How does a small protein grip a surface where oily side chains lie among charges of both signs? It has to cover the hydrocarbon while accommodating polar groups that are otherwise content in water. That is the problem at this largely helical site on an AcrR-family DNA-binding transcriptional regulator from Bacteroidota.

Target sequence: MTGLNKKEAIFNVVLELIVKHDLHSILMSDVAKHADVTAETIYHYFRNKDELIHALFVRHKERMNEILFKNDDSGRLFKDRFRIFYLLLFNHYTDNKNEFIFLEQFVNSQFVNTISRADLQKLDQPVYDFIRKAVFTQVLRDISPKILISMIMGSAYALVRLQLSREYNISISELETAFMVCWDGIKRI

Starting minibinder: MIFSNLSKEELKELLKDIKKEHKKDPDYDEESLKDFLKVIVSLYADANGGDDFDDIVEEILSA

The two are predicted to dock like this:
Amino acid sequence: MTGLNKKEAIFNVVLELIVKHDLHSILMSDVAKHADVTAETIYHYFRNKDELIHALFVRHKERMNEILFKNDDSGRLFKDRFRIFYLLLFNHYTDNKNEFIFLEQFVNSQFVNTISRADLQKLDQPVYDFIRKAVFTQVLRDISPKILISMIMGSAYALVRLQLSREYNISISELETAFMVCWDGIKRI
Amino acid sequence: MIFSNLSKEELKELLKDIKKEHKKDPDYDEESLKDFLKVIVSLYADANGGDDFDDIVEEILSA
Repeated sequence: MTGLNKKEAIFNVVLELIVKHDLHSILMSDVAKHADVTAETIYHYFRNKDELIHALFVRHKERMNEILFKNDDSGRLFKDRFRIFYLLLFNHYTDNKNEFIFLEQFVNSQFVNTISRADLQKLDQPVYDFIRKAVFTQVLRDISPKILISMIMGSAYALVRLQLSREYNISISELETAFMVCWDGIKRI
Repeated sequence: MIFSNLSKEELKELLKDIKKEHKKDPDYDEESLKDFLKVIVSLYADANGGDDFDDIVEEILSA
């Protein structure tokens, strides 16, 4: 197993373990055991649990940025680009519940304090620029891009929670309607 | 999840419904609908395996 494969195996084990355990209770020894690596090997890649969880979050943010923007076409109207953004965001987390569970546990944990504001800003920059440009070009309401992002991501994450709860099965038609509700709330009047 | 276990016929009905809803949008643009349908078909293919779904998008757009 190559070094990149070993790091990914370790990350995937953390994502598997958080389904049944919270981030605080996960032990480096359990991660190594489930990843089929020695304790020496896991500590070679990550000096401690804080470093492992921090690296997983960075990987998560970089992965989300790629998913959301790899095929974004800046030549299209913003509304249409945002429609695809909303679909990709919802679909990814409903297909990868372990990543969503990780995101929500991380942001509500002490591990969030391991990330400097500058580093978090860098990780958030693609989404921030996407929204800020739409505010600047008067497509979206003239309010803080951070507020708009909070409303957008909050609405999408609420739908992900509903789908993952198994209380309700969201159809694609209902997701389109939810998108339109979000759009009507954020578009410039 | 949204696309898991859908038959090809169910996918086509879904795409027809999406086209119908997008045409109600006063900002409707056929090229943007095409892009969106291609994204949906790509997500379906990832969930169920396979390829050659471009025919489906063209079929839906031409109907």

The binder has 63 residues, and every higher number below belongs to the target. All structures and outcomes here are computed predictions, and none is a measurement.

## Position 43

Would the Leu43→Trp variant be preferred over the starting design for engaging the target?

Result: No, the starting design is predicted to bind better. In the binder's second helix, Leu43 rests against target Leu87 and Asn91. Tryptophan keeps these and reaches Leu88, but contacts shift elsewhere, and binder Ile2 leaves target Ile172. The bulky ring may disturb the overall fit. Leucine stays.

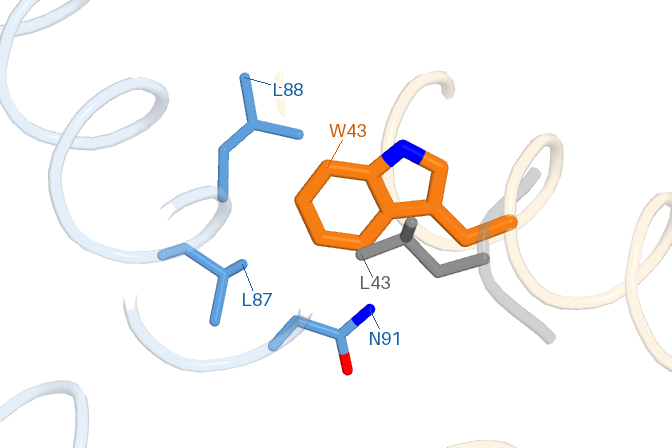
Leu43→Trp, with the old side chain gray, the new one orange, and target Leu87, Leu88 and Asn91 blue. Only one of the repeated predictions is pictured each time, with dashes for its possible hydrogen bonds; the text goes by what most predictions agree on, which may be fewer bonds.

## Positions 22 and 25

Is the joint effect of His22→Glu and Asp25→Tyr on predicted affinity enhancing, neutral or detrimental?

Result: Strongly detrimental. His22, in the binder's first helix, lies against target Arg83, while loop residue Asp25 forms salt bridges with Lys79 and Arg83. The variant cannot be placed reliably on the target, and this comparison cannot divide the blame. Both mutations are dropped.

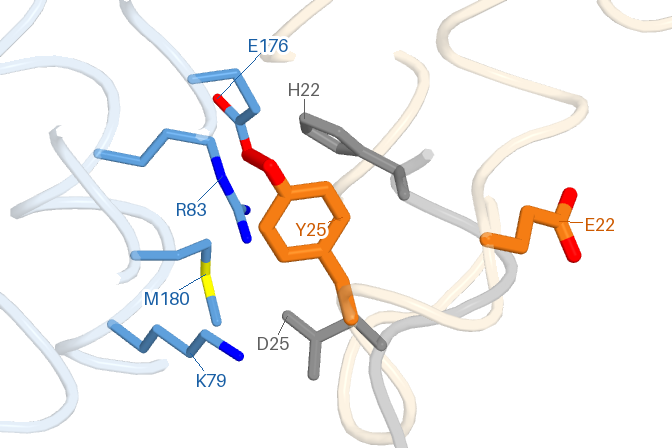
His22→Glu and Asp25→Tyr with target Lys79, Arg83, Glu176 and Met180.

## Position 36

Can you say whether Phe36→Tyr tends to improve or spoil binding?

Result: It tends to improve predicted binding. From the binder's second helix, Phe36 contacts target Arg83, Ile84, Leu87 and Glu176. Tyrosine loses Ile84 but keeps the rest and hydrogen-bonds to Glu176. A ring with a polar tip plausibly suits this border between hydrocarbon and charge. This becomes the best design so far.

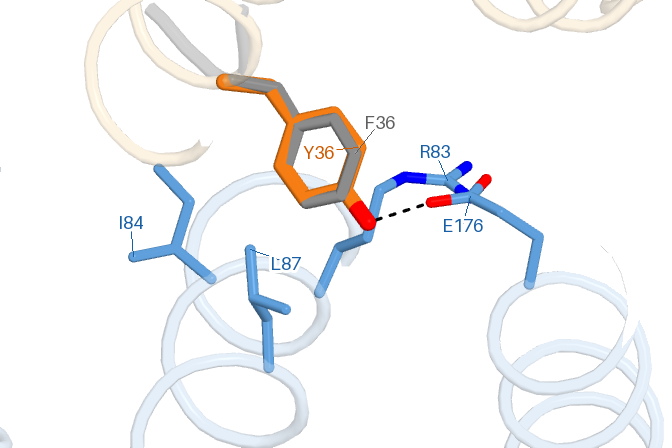
Phe36→Tyr with target Arg83, Ile84, Leu87 and Glu176.

## Position 29

Is the Asp29→Thr variant worse at binding than the best design so far?

Result: No, it is predicted to be better. The binder's loop holds Asp29 near target Asp80, negative beside negative. Neutral threonine has no lasting target contact, so relief of repulsion is a likely explanation. Binder Glu21, Asp25 and Ile40 also settle against Ser173, Met180 and Leu87, respectively. Thr29 is carried forward.

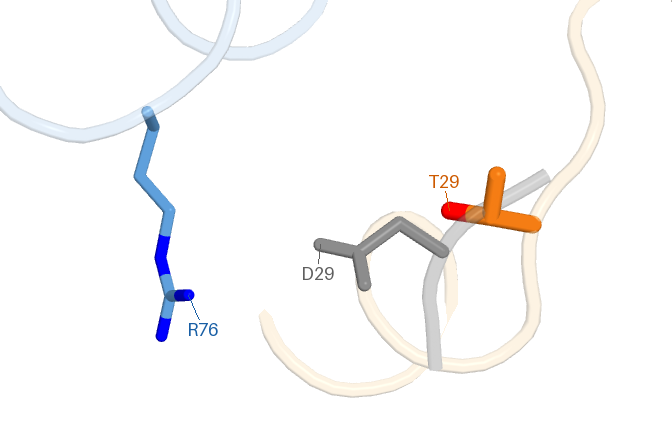
Asp29→Thr with target Arg76.

## Position 36

Would Tyr36→Lys be preferred over the best design so far?

Result: No, tyrosine is expected to bind far better. Its ring covers target Arg83 and Leu87 and its hydroxyl bonds to Glu176, whereas the lysine variant has no dependable modelled position. A flexible, charged chain is probably a poor substitute for that flat surface. Tyrosine stays.

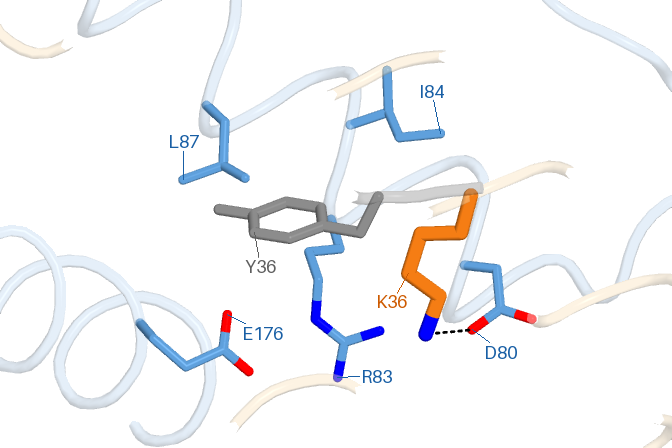
Tyr36→Lys with target Asp80, Arg83, Ile84, Leu87 and Glu176.

## Position 43

How would you classify Leu43→Ala: enhancing, neutral or detrimental?

Result: Detrimental to predicted affinity. Binder Leu43 now meets target Leu87, Leu88 and Asn91, but alanine only grazes Asn91. Hydrogen bonds from binder Met1 to Asp95 and His22 to Glu176 also disappear. Since tryptophan loses too, a middle size seems to fit, and leucine is retained.

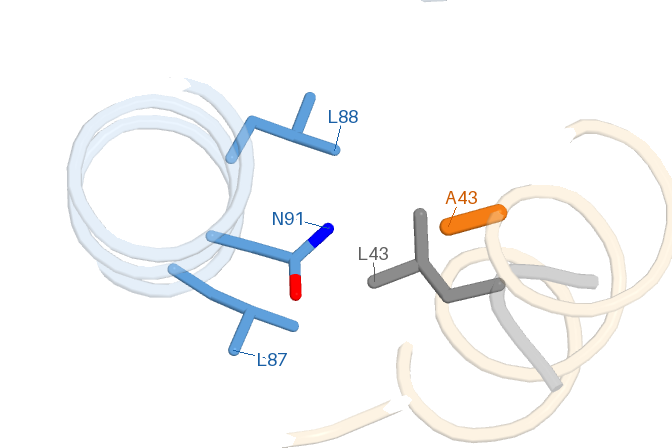
Leu43→Ala with target Leu87, Leu88 and Asn91.

## Position 36

Does Tyr36→Glu tend to improve or spoil binding?

Result: It spoils predicted binding severely. Glutamate abandons tyrosine's contacts with target Leu87 and Glu176, forming salt bridges with Arg76 and Arg83 while pressing against negative Asp80. The whole binder shifts. The new charge pairs apparently cannot repay the lost ring, and the mutation is discarded.

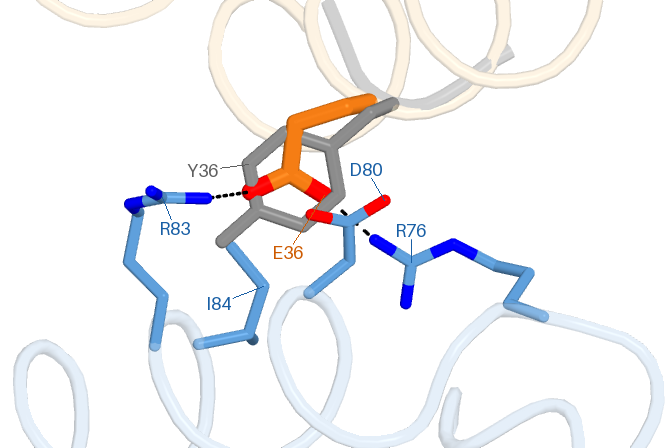
Tyr36→Glu, with the old binder laid onto the new pose, beside target Arg76, Asp80, Arg83 and Ile84.

## Position 18

Is Ile18→Arg worse at binding than the best design so far?

Result: Yes, it is predicted to be worse. In the binder's first helix, Ile18 meets target Ile172. Arginine instead pairs with Glu176, which brings it near positive Arg83. Repulsion and lost hydrophobic contact probably outweigh the salt bridge. Isoleucine stays.

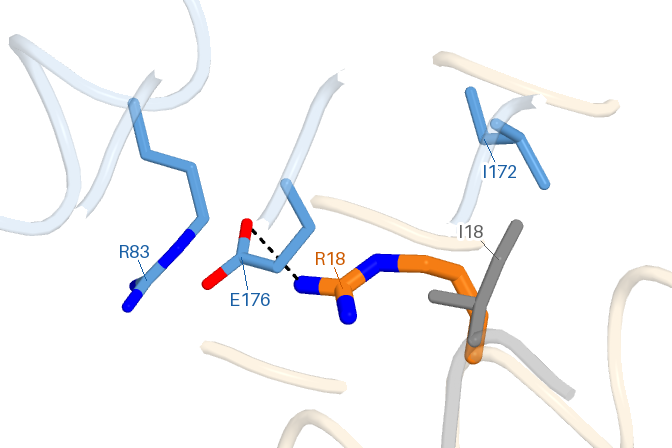
Ile18→Arg with target Arg83, Ile172 and Glu176.

## Position 2

Would the Ile2→Leu variant be preferred for engaging the target?

Result: No, neither design is predicted to bind better. In the binder's opening loop, either isomer nestles against target Phe90 and Ile172, suggesting that branching matters little here. The mutation is not adopted.

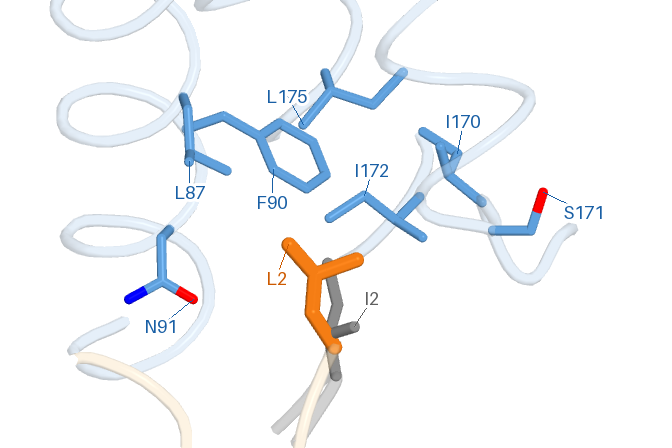
Ile2→Leu with target residues including Phe90 and Ile172.

## Position 16

Is Lys16→Arg enhancing, neutral or detrimental?

Result: Neutral for predicted affinity. This position in the binder's first helix keeps its charge, and neither side chain steadily engages the target. Binder Met1 loses its hold on Thr94 and Asp95 without evident cost. Lysine remains.

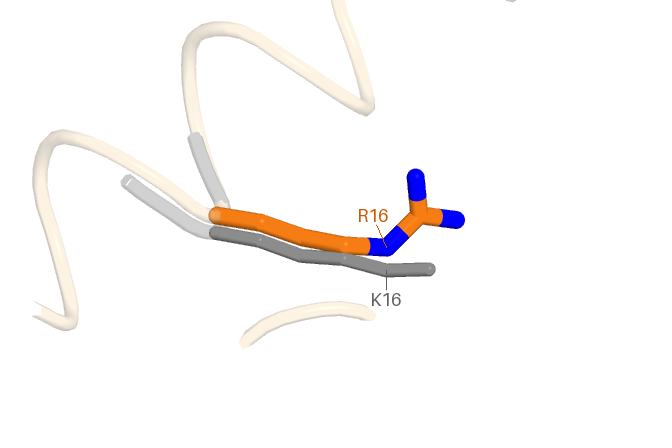
Lys16→Arg, with no target residue near enough to be drawn.

## Position 25

Would you expect Asp25→Lys to improve or spoil binding?

Result: It spoils modelled binding by a wide margin. Binder Asp25 pairs with target Lys79 and Arg83 and touches Met180. Lysine finds Glu176 instead, but puts a positive charge beside Arg83, probably turning attraction into repulsion. Aspartate is kept.

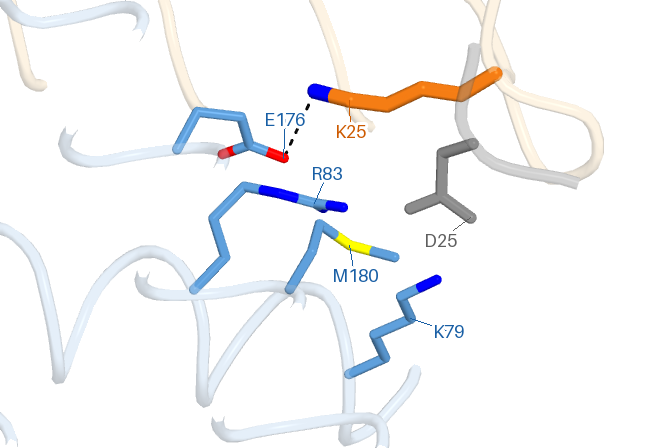
Asp25→Lys with target Lys79, Arg83, Glu176 and Met180.

## Position 25

Is Asp25→Tyr on its own worse than the best design so far?

Result: Yes, predicted binding is far worse. Tyrosine still touches target Met180 and hydrogen-bonds to Glu176, but the bridges to Lys79 and Arg83 vanish. With both neutral and positive replacements failing, the negative charge itself appears important. This mutation could also account for the earlier double variant's loss, though His22→Glu is untested alone. Asp25 stays.

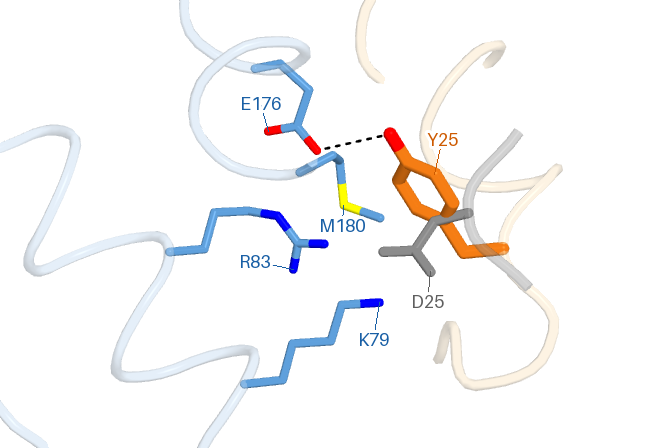
Asp25→Tyr with target Lys79, Arg83, Glu176 and Met180.

## Position 36

Would Tyr36→Arg be preferred over the best design so far?

Result: No, tyrosine is predicted to bind far better. Arginine makes a salt bridge with target Glu176, but loses Leu87 and lies against like-charged Arg83. Lysine, glutamate and arginine all fare badly here, suggesting that this spot needs an uncharged ring. Tyrosine is retained.

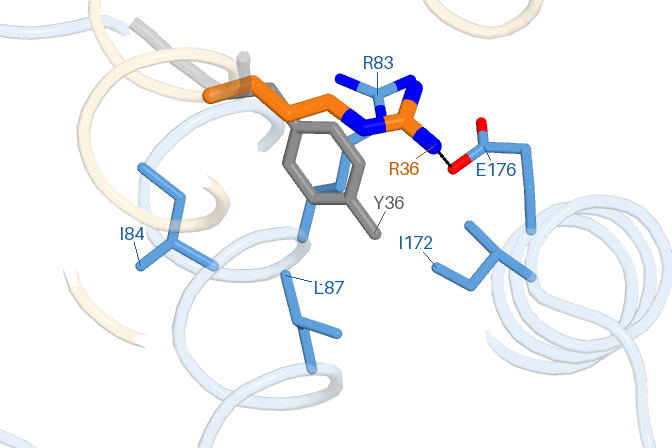
Tyr36→Arg with target Arg83, Ile84, Leu87, Ile172 and Glu176.

## Positions 2 and 40

How would you classify Ile2→Leu together with Ile40→Val: enhancing, neutral or detrimental?

Result: Enhancing for predicted affinity. Binder Leu2 preserves the contacts with target Phe90 and Ile172. In the second helix, Ile40 leans on Leu87, which the shorter valine only brushes. Ile2→Leu alone is neutral, pointing to valine or the combination, but the contacts do not explain the gain. Both mutations go forward.

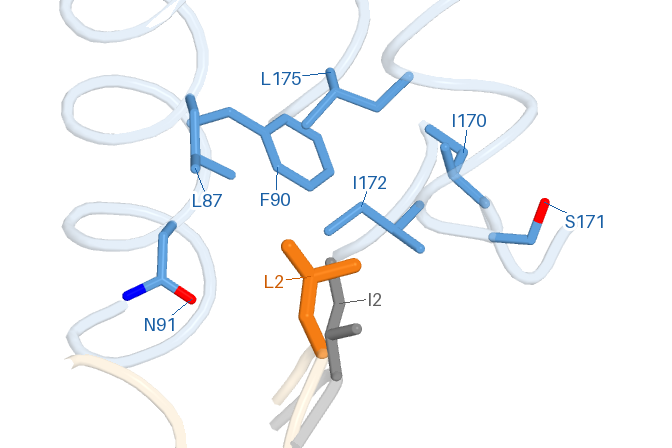
Ile2→Leu with target residues including Leu87, Phe90 and Ile172.

## Position 1

Does Met1→Gly tend to improve or spoil binding?

Result: In the prediction, it seems to do neither. The binder's first residue loses contact with target Thr94 and Gln163 but keeps its backbone hydrogen bond to Asp95, which needs no side chain. Methionine looks dispensable, though it remains in the design.

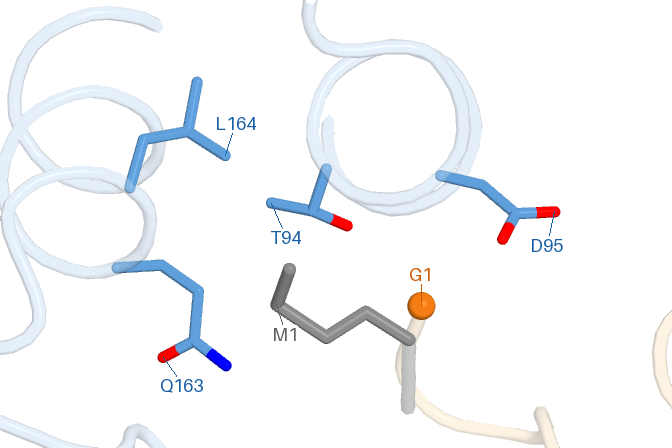
Met1→Gly with target Thr94, Asp95, Gln163 and Leu164.

## Position 32

Is the Ser32→Gly variant worse at binding than the best design so far?

Result: No, it is predicted to be better. Ser32, in the binder's second helix, hydrogen-bonds to target Asp80, which glycine scarcely reaches. Binder Thr29 now bonds to Asp80 instead and Tyr36 gains Ile84, while Glu21 and His22 shed some contacts. Removing the side chain may let the helix seat more favorably. Glycine is adopted.

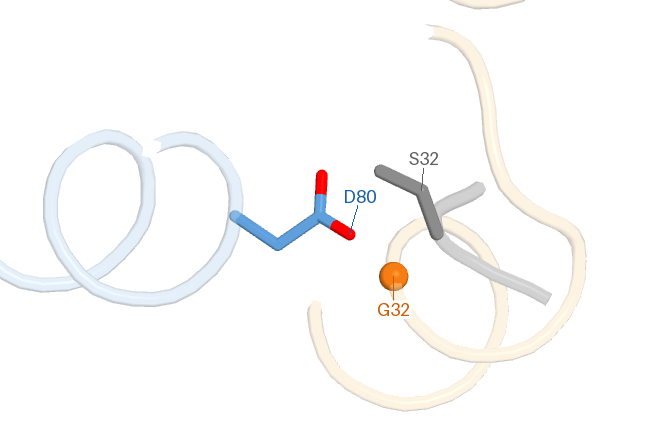
Ser32→Gly with target Asp80.

## What the target wants

The overall best design carries Ile2→Leu, Asp29→Thr, Ser32→Gly, Phe36→Tyr and Ile40→Val. It is predicted to bind far better than the start, with a confidently modelled interface.

Final sequence: MLFSNLSKEELKELLKDIKKEHKKDPDYTEEGLKDYLKVVVSLYADANGGDDFDDIVEEILSA

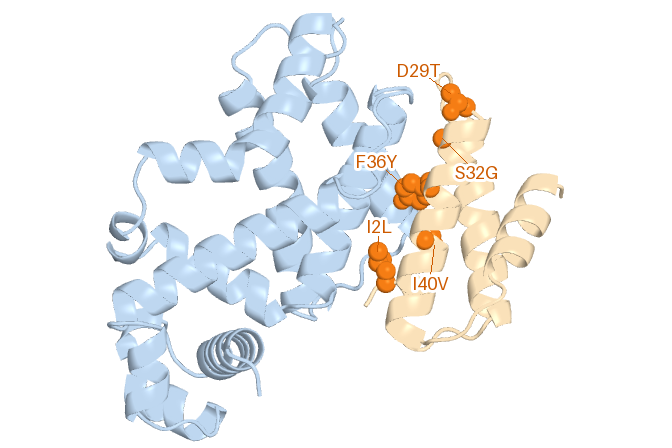
The final complex, with the target pale blue, the binder pale orange and the side chains that differ from the start as orange spheres.

The predictions favor an aromatic ring at binder position 36, over target Arg83, Ile84 and Leu87. Tyrosine does best among the residues tried, although its hydrogen bond to Glu176 is absent from the final model. They also favor negative aspartate at 25, facing Lys79 and Arg83, a medium-sized leucine at 43 against Leu87, Leu88 and Asn91, and hydrophobic isoleucine at 18 against Ile172. Binder Leu2, Phe3, Leu14 and Val39 extend the hydrophobic contact, while Asp27 and Asp35, never varied, pair with Lys79 and Arg76.

Near target Asp80, the predictions prefer small, uncharged residues: threonine at 29 and glycine at 32. They disfavor a charge at 36, loss of the acid at 25, and a much larger or smaller side chain at 43. They also warn against chasing a salt bridge without checking its neighbors, since positive side chains that reach target Glu176 repeatedly end up beside Arg83.